# Substitutions in a minibinder against a Listeria YpoC-like protein

The binder covered a mostly helical surface of a YpoC-like domain-containing protein from Listeria, where aromatic and aliphatic side chains lay among charged ones. All structures and effects on binding were computed rather than measured.

Target sequence: MAEFKYAVELTHVDFPAPDVIAEEYDQESIYVSGLPFWQEQQFFTKGGGVLPWKNETDRACRKLAKHMTNLAESMEADLKVHKKPSPVTVRDALGIFLSILFWSNHRPVQLNNLMEQIKTLEIKPLNLEERLEYVLKRGNTFLGFRQLNELTLEQRKLIAKK

Starting 90-residue minibinder: SSYFESLLEDDSEDNDDDVQELEDELVEDVKERIEYKEKKGIGASDKLKELIKLAKELLEEADNANSKASRKTAIRKLAEVLDRLFSVPL

Computed backbone of the complex, before any changes:
Amino acid sequence: MAEFKYAVELTHVDFPAPDVIAEEYDQESIYVSGLPFWQEQQFFTKGGGVLPWKNETDRACRKLAKHMTNLAESMEADLKVHKKPSPVTVRDALGIFLSILFWSNHRPVQLNNLMEQIKTLEIKPLNLEERLEYVLKRGNTFLGFRQLNELTLEQRKLIAKK
Amino acid sequence: SSYFESLLEDDSEDNDDDVQELEDELVEDVKERIEYKEKKGIGASDKLKELIKLAKELLEEADNANSKASRKTAIRKLAEVLDRLFSVPL
């Protein structure tokens, strides 16, 4: 049985590596619920994927932003019914923001040394380091998720001005 | 724009404990954010100073509120102040 390898560039305490990736995902998929960074995983391990940080980046980011809107609605519904956010919803939303953030700077997401990586980004929300630290700590809360949604909206506005 | 207000307007009986927990989290987040800005805000702008003063006043309003309605009003304003604190750089 071939050994599964998750990209070292995607290793981060707040983004635990999956035990396995189902190989049925379309190699061109920009968004895979439950598996943020599917494009980066393909790129860093096999040189594969469609490299959305280089190709059709505006379209890819807009597609992710539509998914973020749906996740925000799911989060509100989950809190009303279950009083707890879904961990998959939080991770998918974090994945969407980080993908839009990095891809709009023409870079793949890199999570190892994340806080150092974001310092070098040219196009980013105001006060990003403070706000991302808060969101990583509190993303599983309503207020943390609200801030994550605001970060995503701000990045989209910055992209549109370019 | 107001996920927080939508949650607060839910009239479920189970929501009273959940609303209180959310209010307590917001209060703690605002306190932590004030502390962060004061420790690292050497030469803070007039805008940041006024915002911190407003946040402290609202924290006292919430703590001293005589009614659920006045506390809820202070809490809604605190949620907006928290967002503003994140939007003003050090």

The target presented Tyr134, Phe142 and Leu143 for nonpolar packing, and Lys83, Glu130, Arg138 and Arg146 for salt bridges. The binder met them with helices 1, 2 and 4. Each mutant was made from, and compared with, the best design up to that point, called the working design. All substitutions were in the binder.

## 1. D18A and R33V

D18A and R33V replaced helix 2 residues that formed salt bridges with target Lys83 and Glu130, respectively. Following these substitutions, the target was predicted to be bound less well than by the working design, which was retained. Ala18 rested against target His82, and Val33 scarcely reached Glu130. The lost charge pairs probably outweighed packing gained elsewhere.

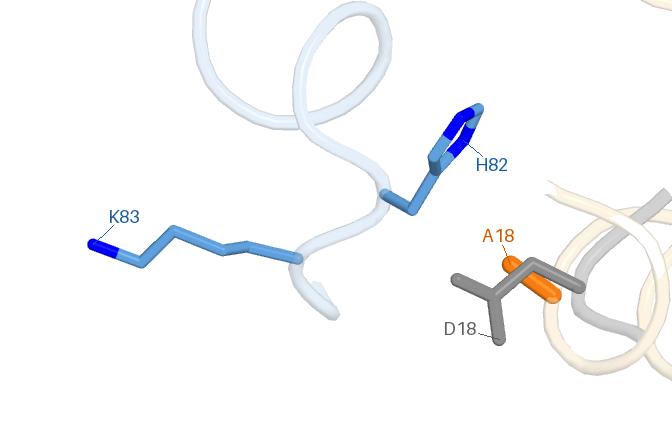
D18A beside target His82 and Lys83, with the old side chain in gray, the new one in orange and target residues in blue. Here and below, any dashes link polar atoms that lie close in one sampled model; only those that persist from model to model count as bonds in the text.

## 2. A79G, D83L and F86K

A79G, D83L and F86K altered helix 4. Ala79 had grazed target Arg146, and Asp83 had formed a salt bridge with it. Phe86 had lain against target Arg131, Tyr134 and Gln147, with a backbone hydrogen bond to Asn127. Once all three were in the sequence, predicted affinity was far lower, and the mutant was dropped. No reliable pose emerged. Removing an acid and adding a lysine near target arginines may have been unfavorable, and glycine can weaken a helix.

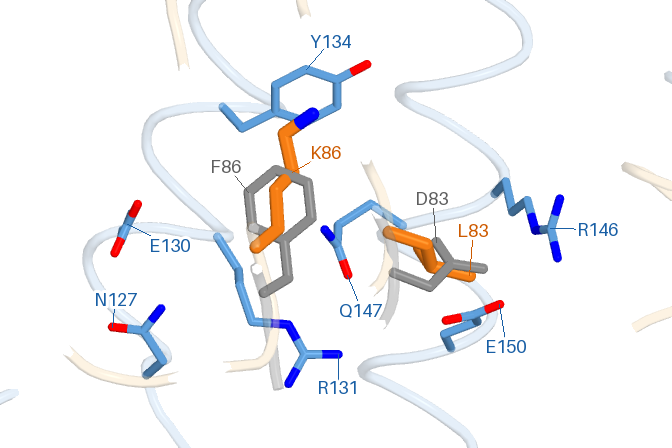
F86K and D83L with target Arg131, Tyr134, Arg146 and Gln147.

## 3. E25Y, K37H and P89L

E25Y, K37H and P89L replaced residues that contacted target Thr141, Glu130 and Leu126, respectively. Against the working design, this mutant lost heavily on predicted affinity and was discarded. Its placement was uncertain, so contacts could not explain the result, although loss of the binder's Lys37 salt bridge may have contributed.

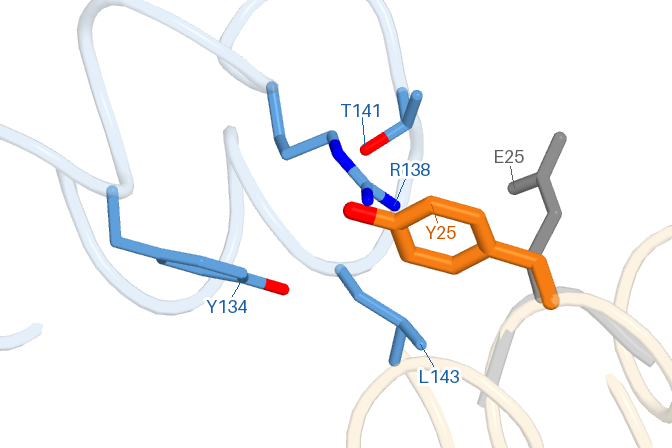
E25Y, overlaid on the working design's pose, near target Tyr134, Arg138, Thr141 and Leu143.

## 4. F86Y

F86Y added a hydroxyl to the ring lying against target Arg131, Tyr134 and Gln147. With it, the modelled association seemed to deteriorate sharply, and Phe86 was kept. The binder had no dependable pose. The site may lack room for the hydroxyl, or a partner to compensate for removing it from water.

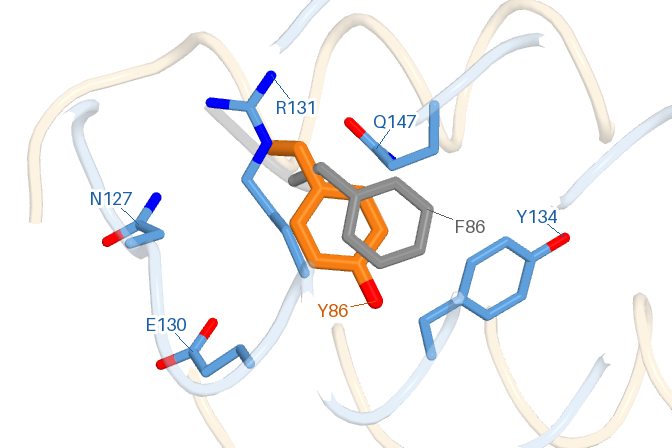
F86Y among target Asn127, Arg131, Tyr134 and Gln147.

## 5. L26Y

L26Y changed a helix 2 leucine that sat against target Leu143. Following this substitution, the target was predicted to be bound less well, so the leucine stayed. The new contacts could not be assigned, but tyrosine was plausibly too bulky or polar for this aliphatic contact.

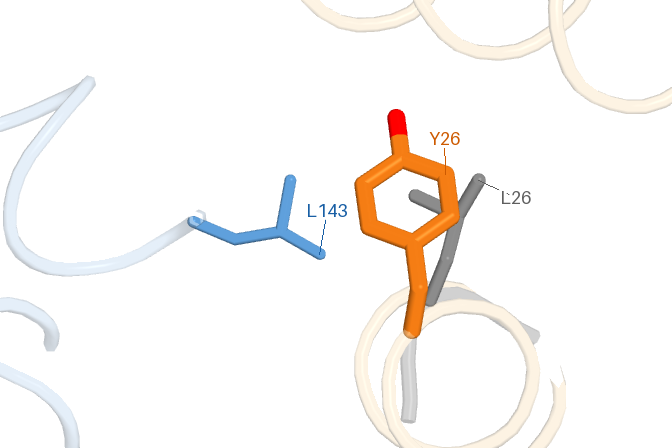
L26Y, overlaid on the working design's pose, beside target Leu143.

## 6. L26E and E80Y

L26E put an acid in place of the same leucine, while E80Y changed a helix 4 residue with no consistent target contact. Once both were present, computed affinity was much lower, and neither was kept. No trustworthy pose was found. A charge against target Leu143 was a likely cost, although the substitutions were not tested separately.

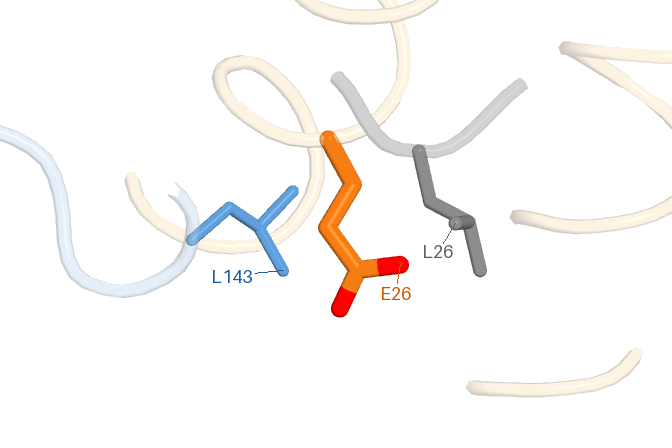
L26E beside target Leu143.

## 7. R33W, K37L and F86Y

R33W and K37L replaced the basic partners of target Glu130, and F86Y again changed the ring beside target Tyr134. Against the working design, the mutant lost by a wide margin on predicted affinity and was set aside. It could not be placed reliably. Because F86Y alone had caused a large loss, the cost of removing the salt bridges remained unclear.

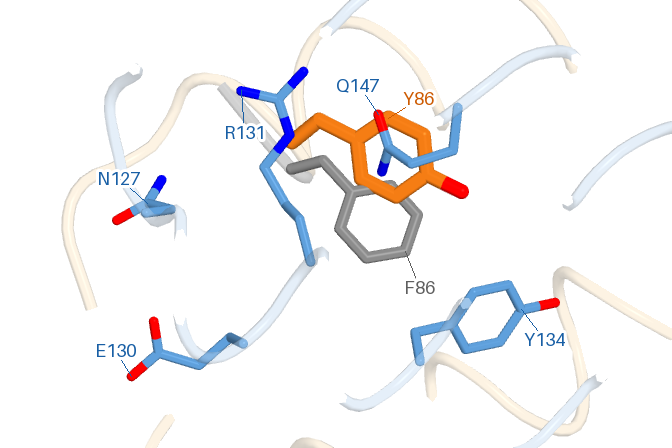
F86Y with target Glu130, Arg131, Tyr134 and Gln147.

## 8. R33Q and F86H

R33Q neutralized a partner of target Glu130, and F86H replaced the phenyl ring beside target Arg131 and Tyr134 with an imidazole. With this pair, the predicted association seemed to deteriorate greatly, and the working design stood. The binding mode was unresolved. Histidine's polarity may have suited position 86 poorly, although the lost charge at 33 could also have mattered.

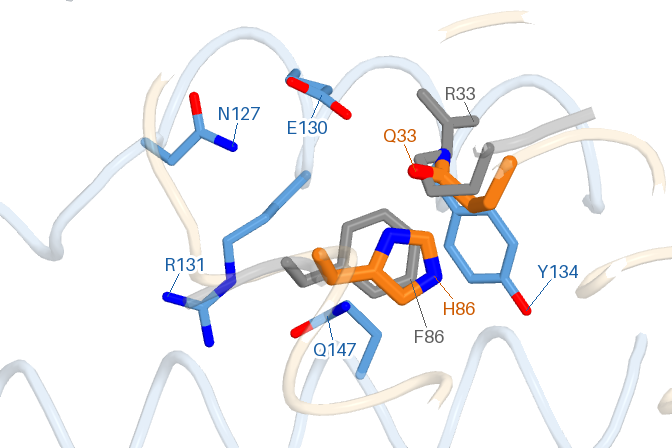
F86H and R33Q with target Glu130, Arg131, Tyr134 and Gln147.

## 9. S87L

S87L replaced a helix 4 serine that only brushed target Leu126. Following S87L, the target was predicted to be bound better, and this mutant became the working design. Leu87 packed against Leu126, suggesting that the larger nonpolar side chain made useful contact with this target loop.

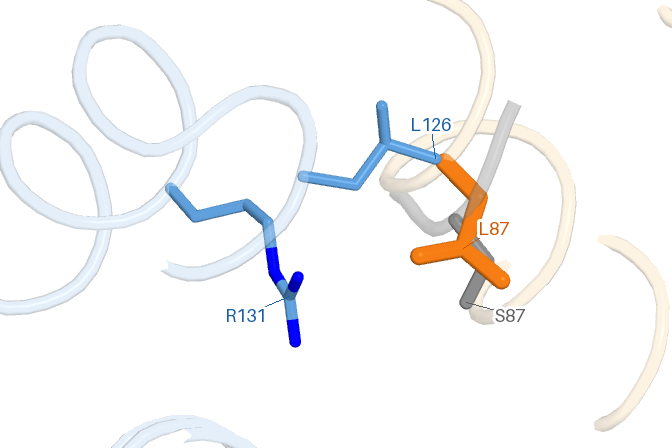
S87L near target Leu126 and Arg131.

## 10. Y3F, L7A and L87E

Y3F and L7A altered helix 1, where Tyr3 contacted target Glu76 and Lys80 and Leu7 had no stable partner. L87E replaced the leucine against target Leu126. Once these were in the sequence, predicted affinity was essentially unchanged, and none was adopted.

Phe3 met target Glu76, Leu79, Phe145 and Arg146, and Ala7 reached Leu79. Glu87 only skimmed target Leu126 and Asn127, while contacts from other binder residues to target Thr141 and Phe142 were lost. Gains and losses may have cancelled.

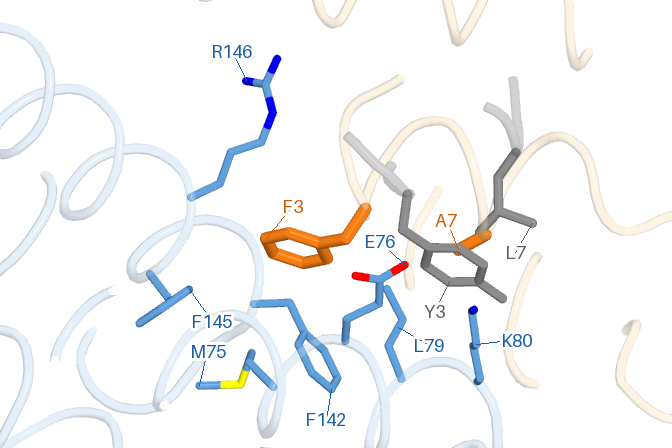
Y3F and L7A with target Glu76, Leu79, Lys80, Phe145 and Arg146.

## 11. L22Y, L85K and P89S

This mutant combined L22Y, L85K and P89S. Leu22 had rested on target Phe142, Leu85 had grazed target Asn127 and Glu130, and Pro89 had contacted Asn127. Against the working design, it lost badly on computed affinity and was not retained. Without a credible pose, the cause was unclear. Crowding at Phe142, a new charge in helix 4 and a looser tail were all possible.

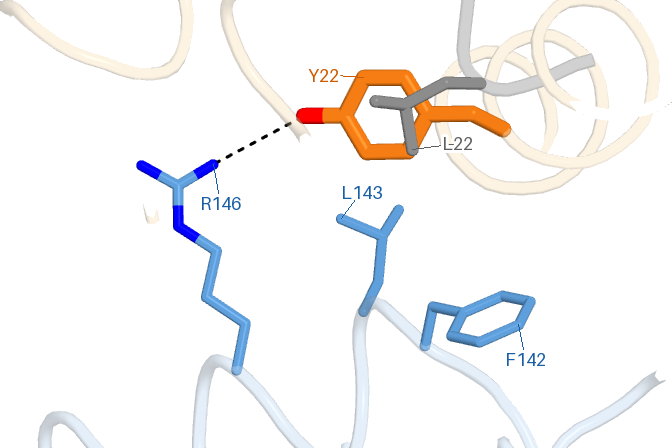
L22Y near target Phe142, Leu143 and Arg146.

## 12. D29E and L82F

D29E lengthened a helix 2 acid that hydrogen-bonded to target Tyr134 and paired with Arg138. L82F enlarged a helix 4 residue with no regular target contact. With both, the modelled association seemed to improve, and they were carried forward.

Glu29 preserved those polar interactions, and both new side chains reached target Leu143, although binder Glu25 lost its hydrogen bond to target Thr141. Fuller burial of Leu143 probably helped, but neither substitution could be credited alone.

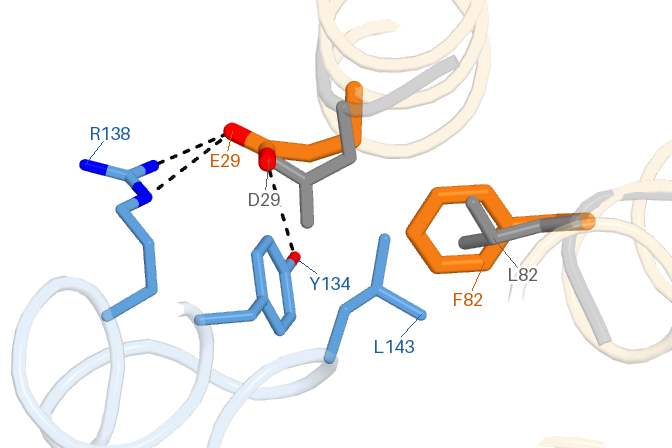
D29E and L82F with target Tyr134, Arg138 and Leu143.

## 13. S2T

S2T added a methyl group to a residue near the N-terminus that lightly touched target Glu76. Following S2T, the target was predicted to be bound about as well as before, and the working design was unchanged. Thr2 made the same marginal contact, which probably contributed little.

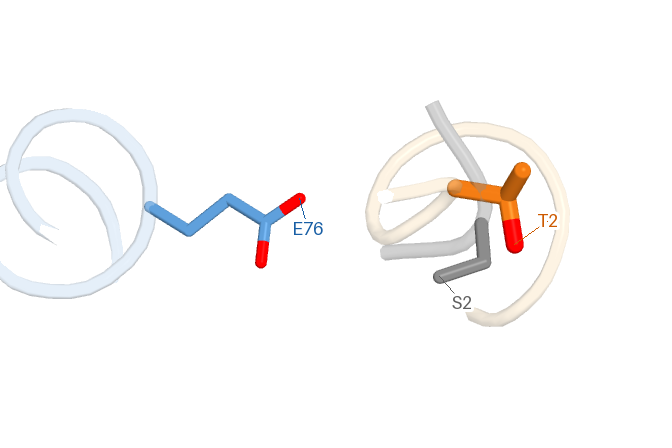
S2T beside target Glu76.

## 14. E5Q

E5Q neutralized a helix 1 glutamate that formed a salt bridge with target Arg146 in the working design. Once it was in the sequence, predicted affinity was about the same, and Glu5 was retained. Gln5 had no persistent contact, and binder Tyr3 lost its packing against target Leu79. The salt bridge appeared dispensable, perhaps because water competed for both charges.

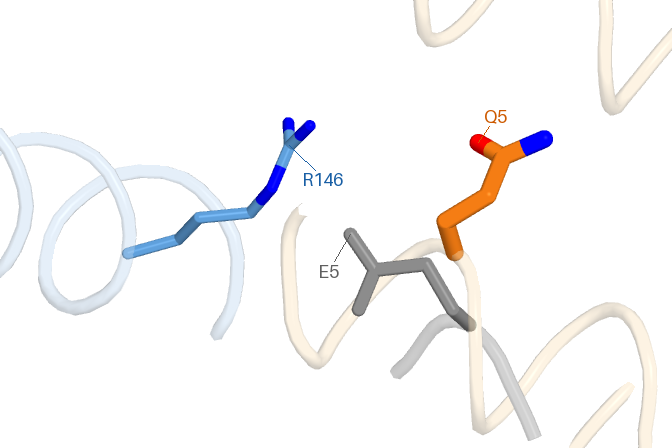
E5Q beside target Arg146.

## 15. S2T, L26V and F86M

S2T, L26V and F86M changed the serine near target Glu76, the leucine against target Leu143 and the ring against target Arg131, Tyr134 and Gln147. Against the working design, this mutant won on predicted affinity and replaced it.

Val26 contacted both Phe142 and Leu143 of the target, Met86 kept the phenylalanine's partners and backbone hydrogen bond, and Thr2 remained peripheral. Binder Phe82 gained packing against target Tyr134, binder Asp83 hydrogen-bonded to target Gln147, and binder Phe4 and Glu25 lost contact with Leu143. A compact valine and flexible methionine may have let the helices settle better. S2T alone had been neutral, pointing to position 26, 86 or both.

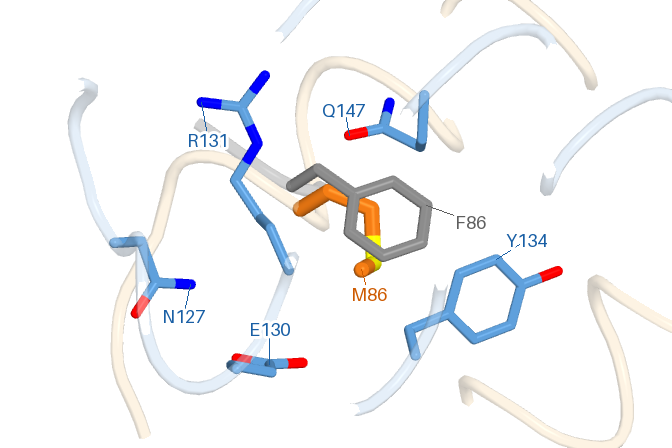
F86M among target Asn127, Arg131, Tyr134 and Gln147.

## 16. F4L and I42K

F4L replaced a helix 1 ring lying against target Leu79 and Phe142, and I42K changed a loop residue without lasting target contact. With these, the computed association seemed to hold, and neither was adopted. Leu4 kept both partners and Lys42 gained none, suggesting that position 4 did not require an aromatic ring.

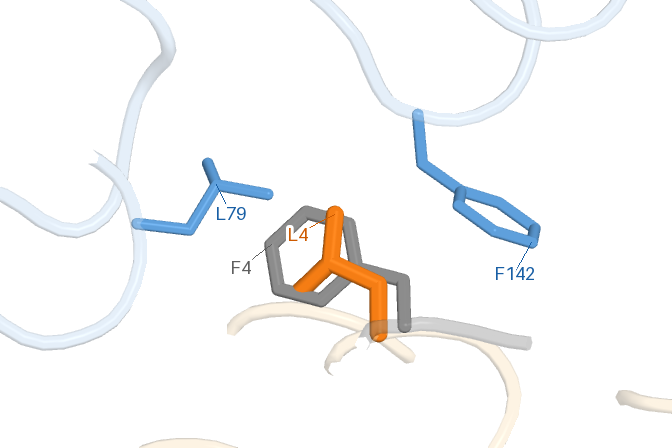
F4L with target Leu79 and Phe142.

## 17. F4L and E21D

F4L, at the same Leu79 and Phe142 contact, was paired with E21D, which shortened a helix 2 acid that just reached target Lys83. Following both, the target was expected to be bound about equally well, and the working design stayed. Leu4 again preserved the packing, while Asp21 lost a contact that was apparently too slight to matter.

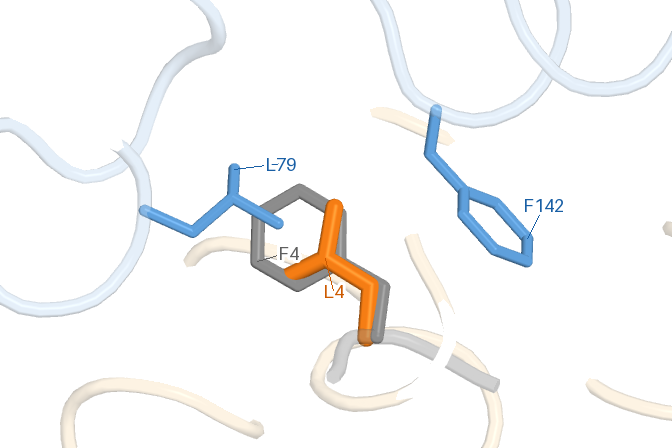
F4L beside target Leu79 and Phe142.

## 18. K37Y, M86I and L87D

K37Y replaced a salt-bridge partner of target Glu130, and M86I put a branched side chain at the target's Arg131, Tyr134 and Gln147 site. L87D changed a leucine that by now only brushed target Leu126, Asn127, Arg131 and Glu154. Once all were present, predicted affinity was lower, and the mutant was rejected.

Ile86 kept the methionine's contacts, but Tyr37 found no stable partner. Asp87 paired with Arg131 while sitting close to the like charge of Glu154. That repulsion and the lost Glu130 bridge were plausible, unseparated causes.

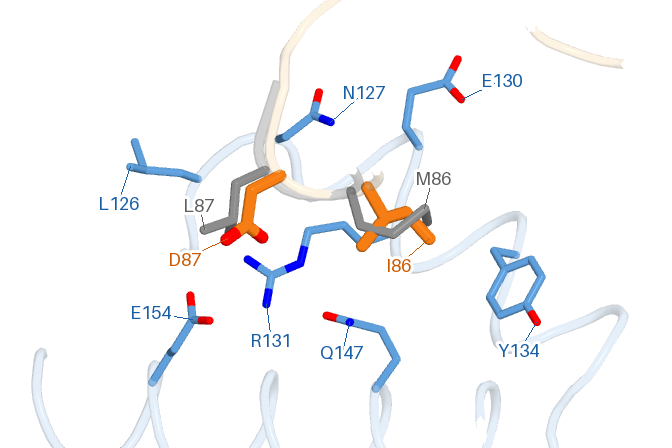
M86I and L87D with target Leu126, Arg131, Tyr134, Gln147 and Glu154.

## Final design and target preferences

Mutant 15 was the best design, carrying S2T, L26V, D29E, L82F, F86M and S87L. It was predicted to bind far better than the starting design, with a confidently modelled interface.

Final sequence: STYFESLLEDDSEDNDDDVQELEDEVVEEVKERIEYKEKKGIGASDKLKELIKLAKELLEEADNANSKASRKTAIRKLAEVFDRLMLVPL

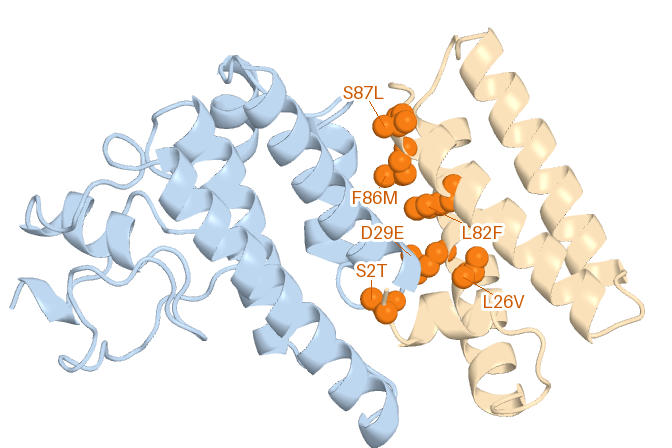
The final complex, with the target in pale blue, the binder in pale orange and side chains that differ from the start as orange spheres.

The predictions favored nonpolar coverage of target Tyr134, Phe142 and Leu143, supplied by binder Leu22, Val26, Phe82 and Met86. Position 26 suited valine or leucine, position 86 methionine or phenylalanine, and position 4 phenylalanine or leucine. Leucine at 87 gave the only gain traced to a single substitution, although its contact later became marginal.

Around this core, the favored designs kept complementary charges. Binder Asp18, Glu29 and Asp83 faced target Lys83, Arg138 and Arg146, respectively, and binder Arg33 and Lys37 faced target Glu130. Binder positions 2, 5 and 21 tolerated conservative changes.

The predictions most directly disfavored tyrosine at binder positions 26 and 86. On the weaker evidence of combined substitutions, they also argued against other polar or charged residues there, and against removing the basic partners of target Glu130.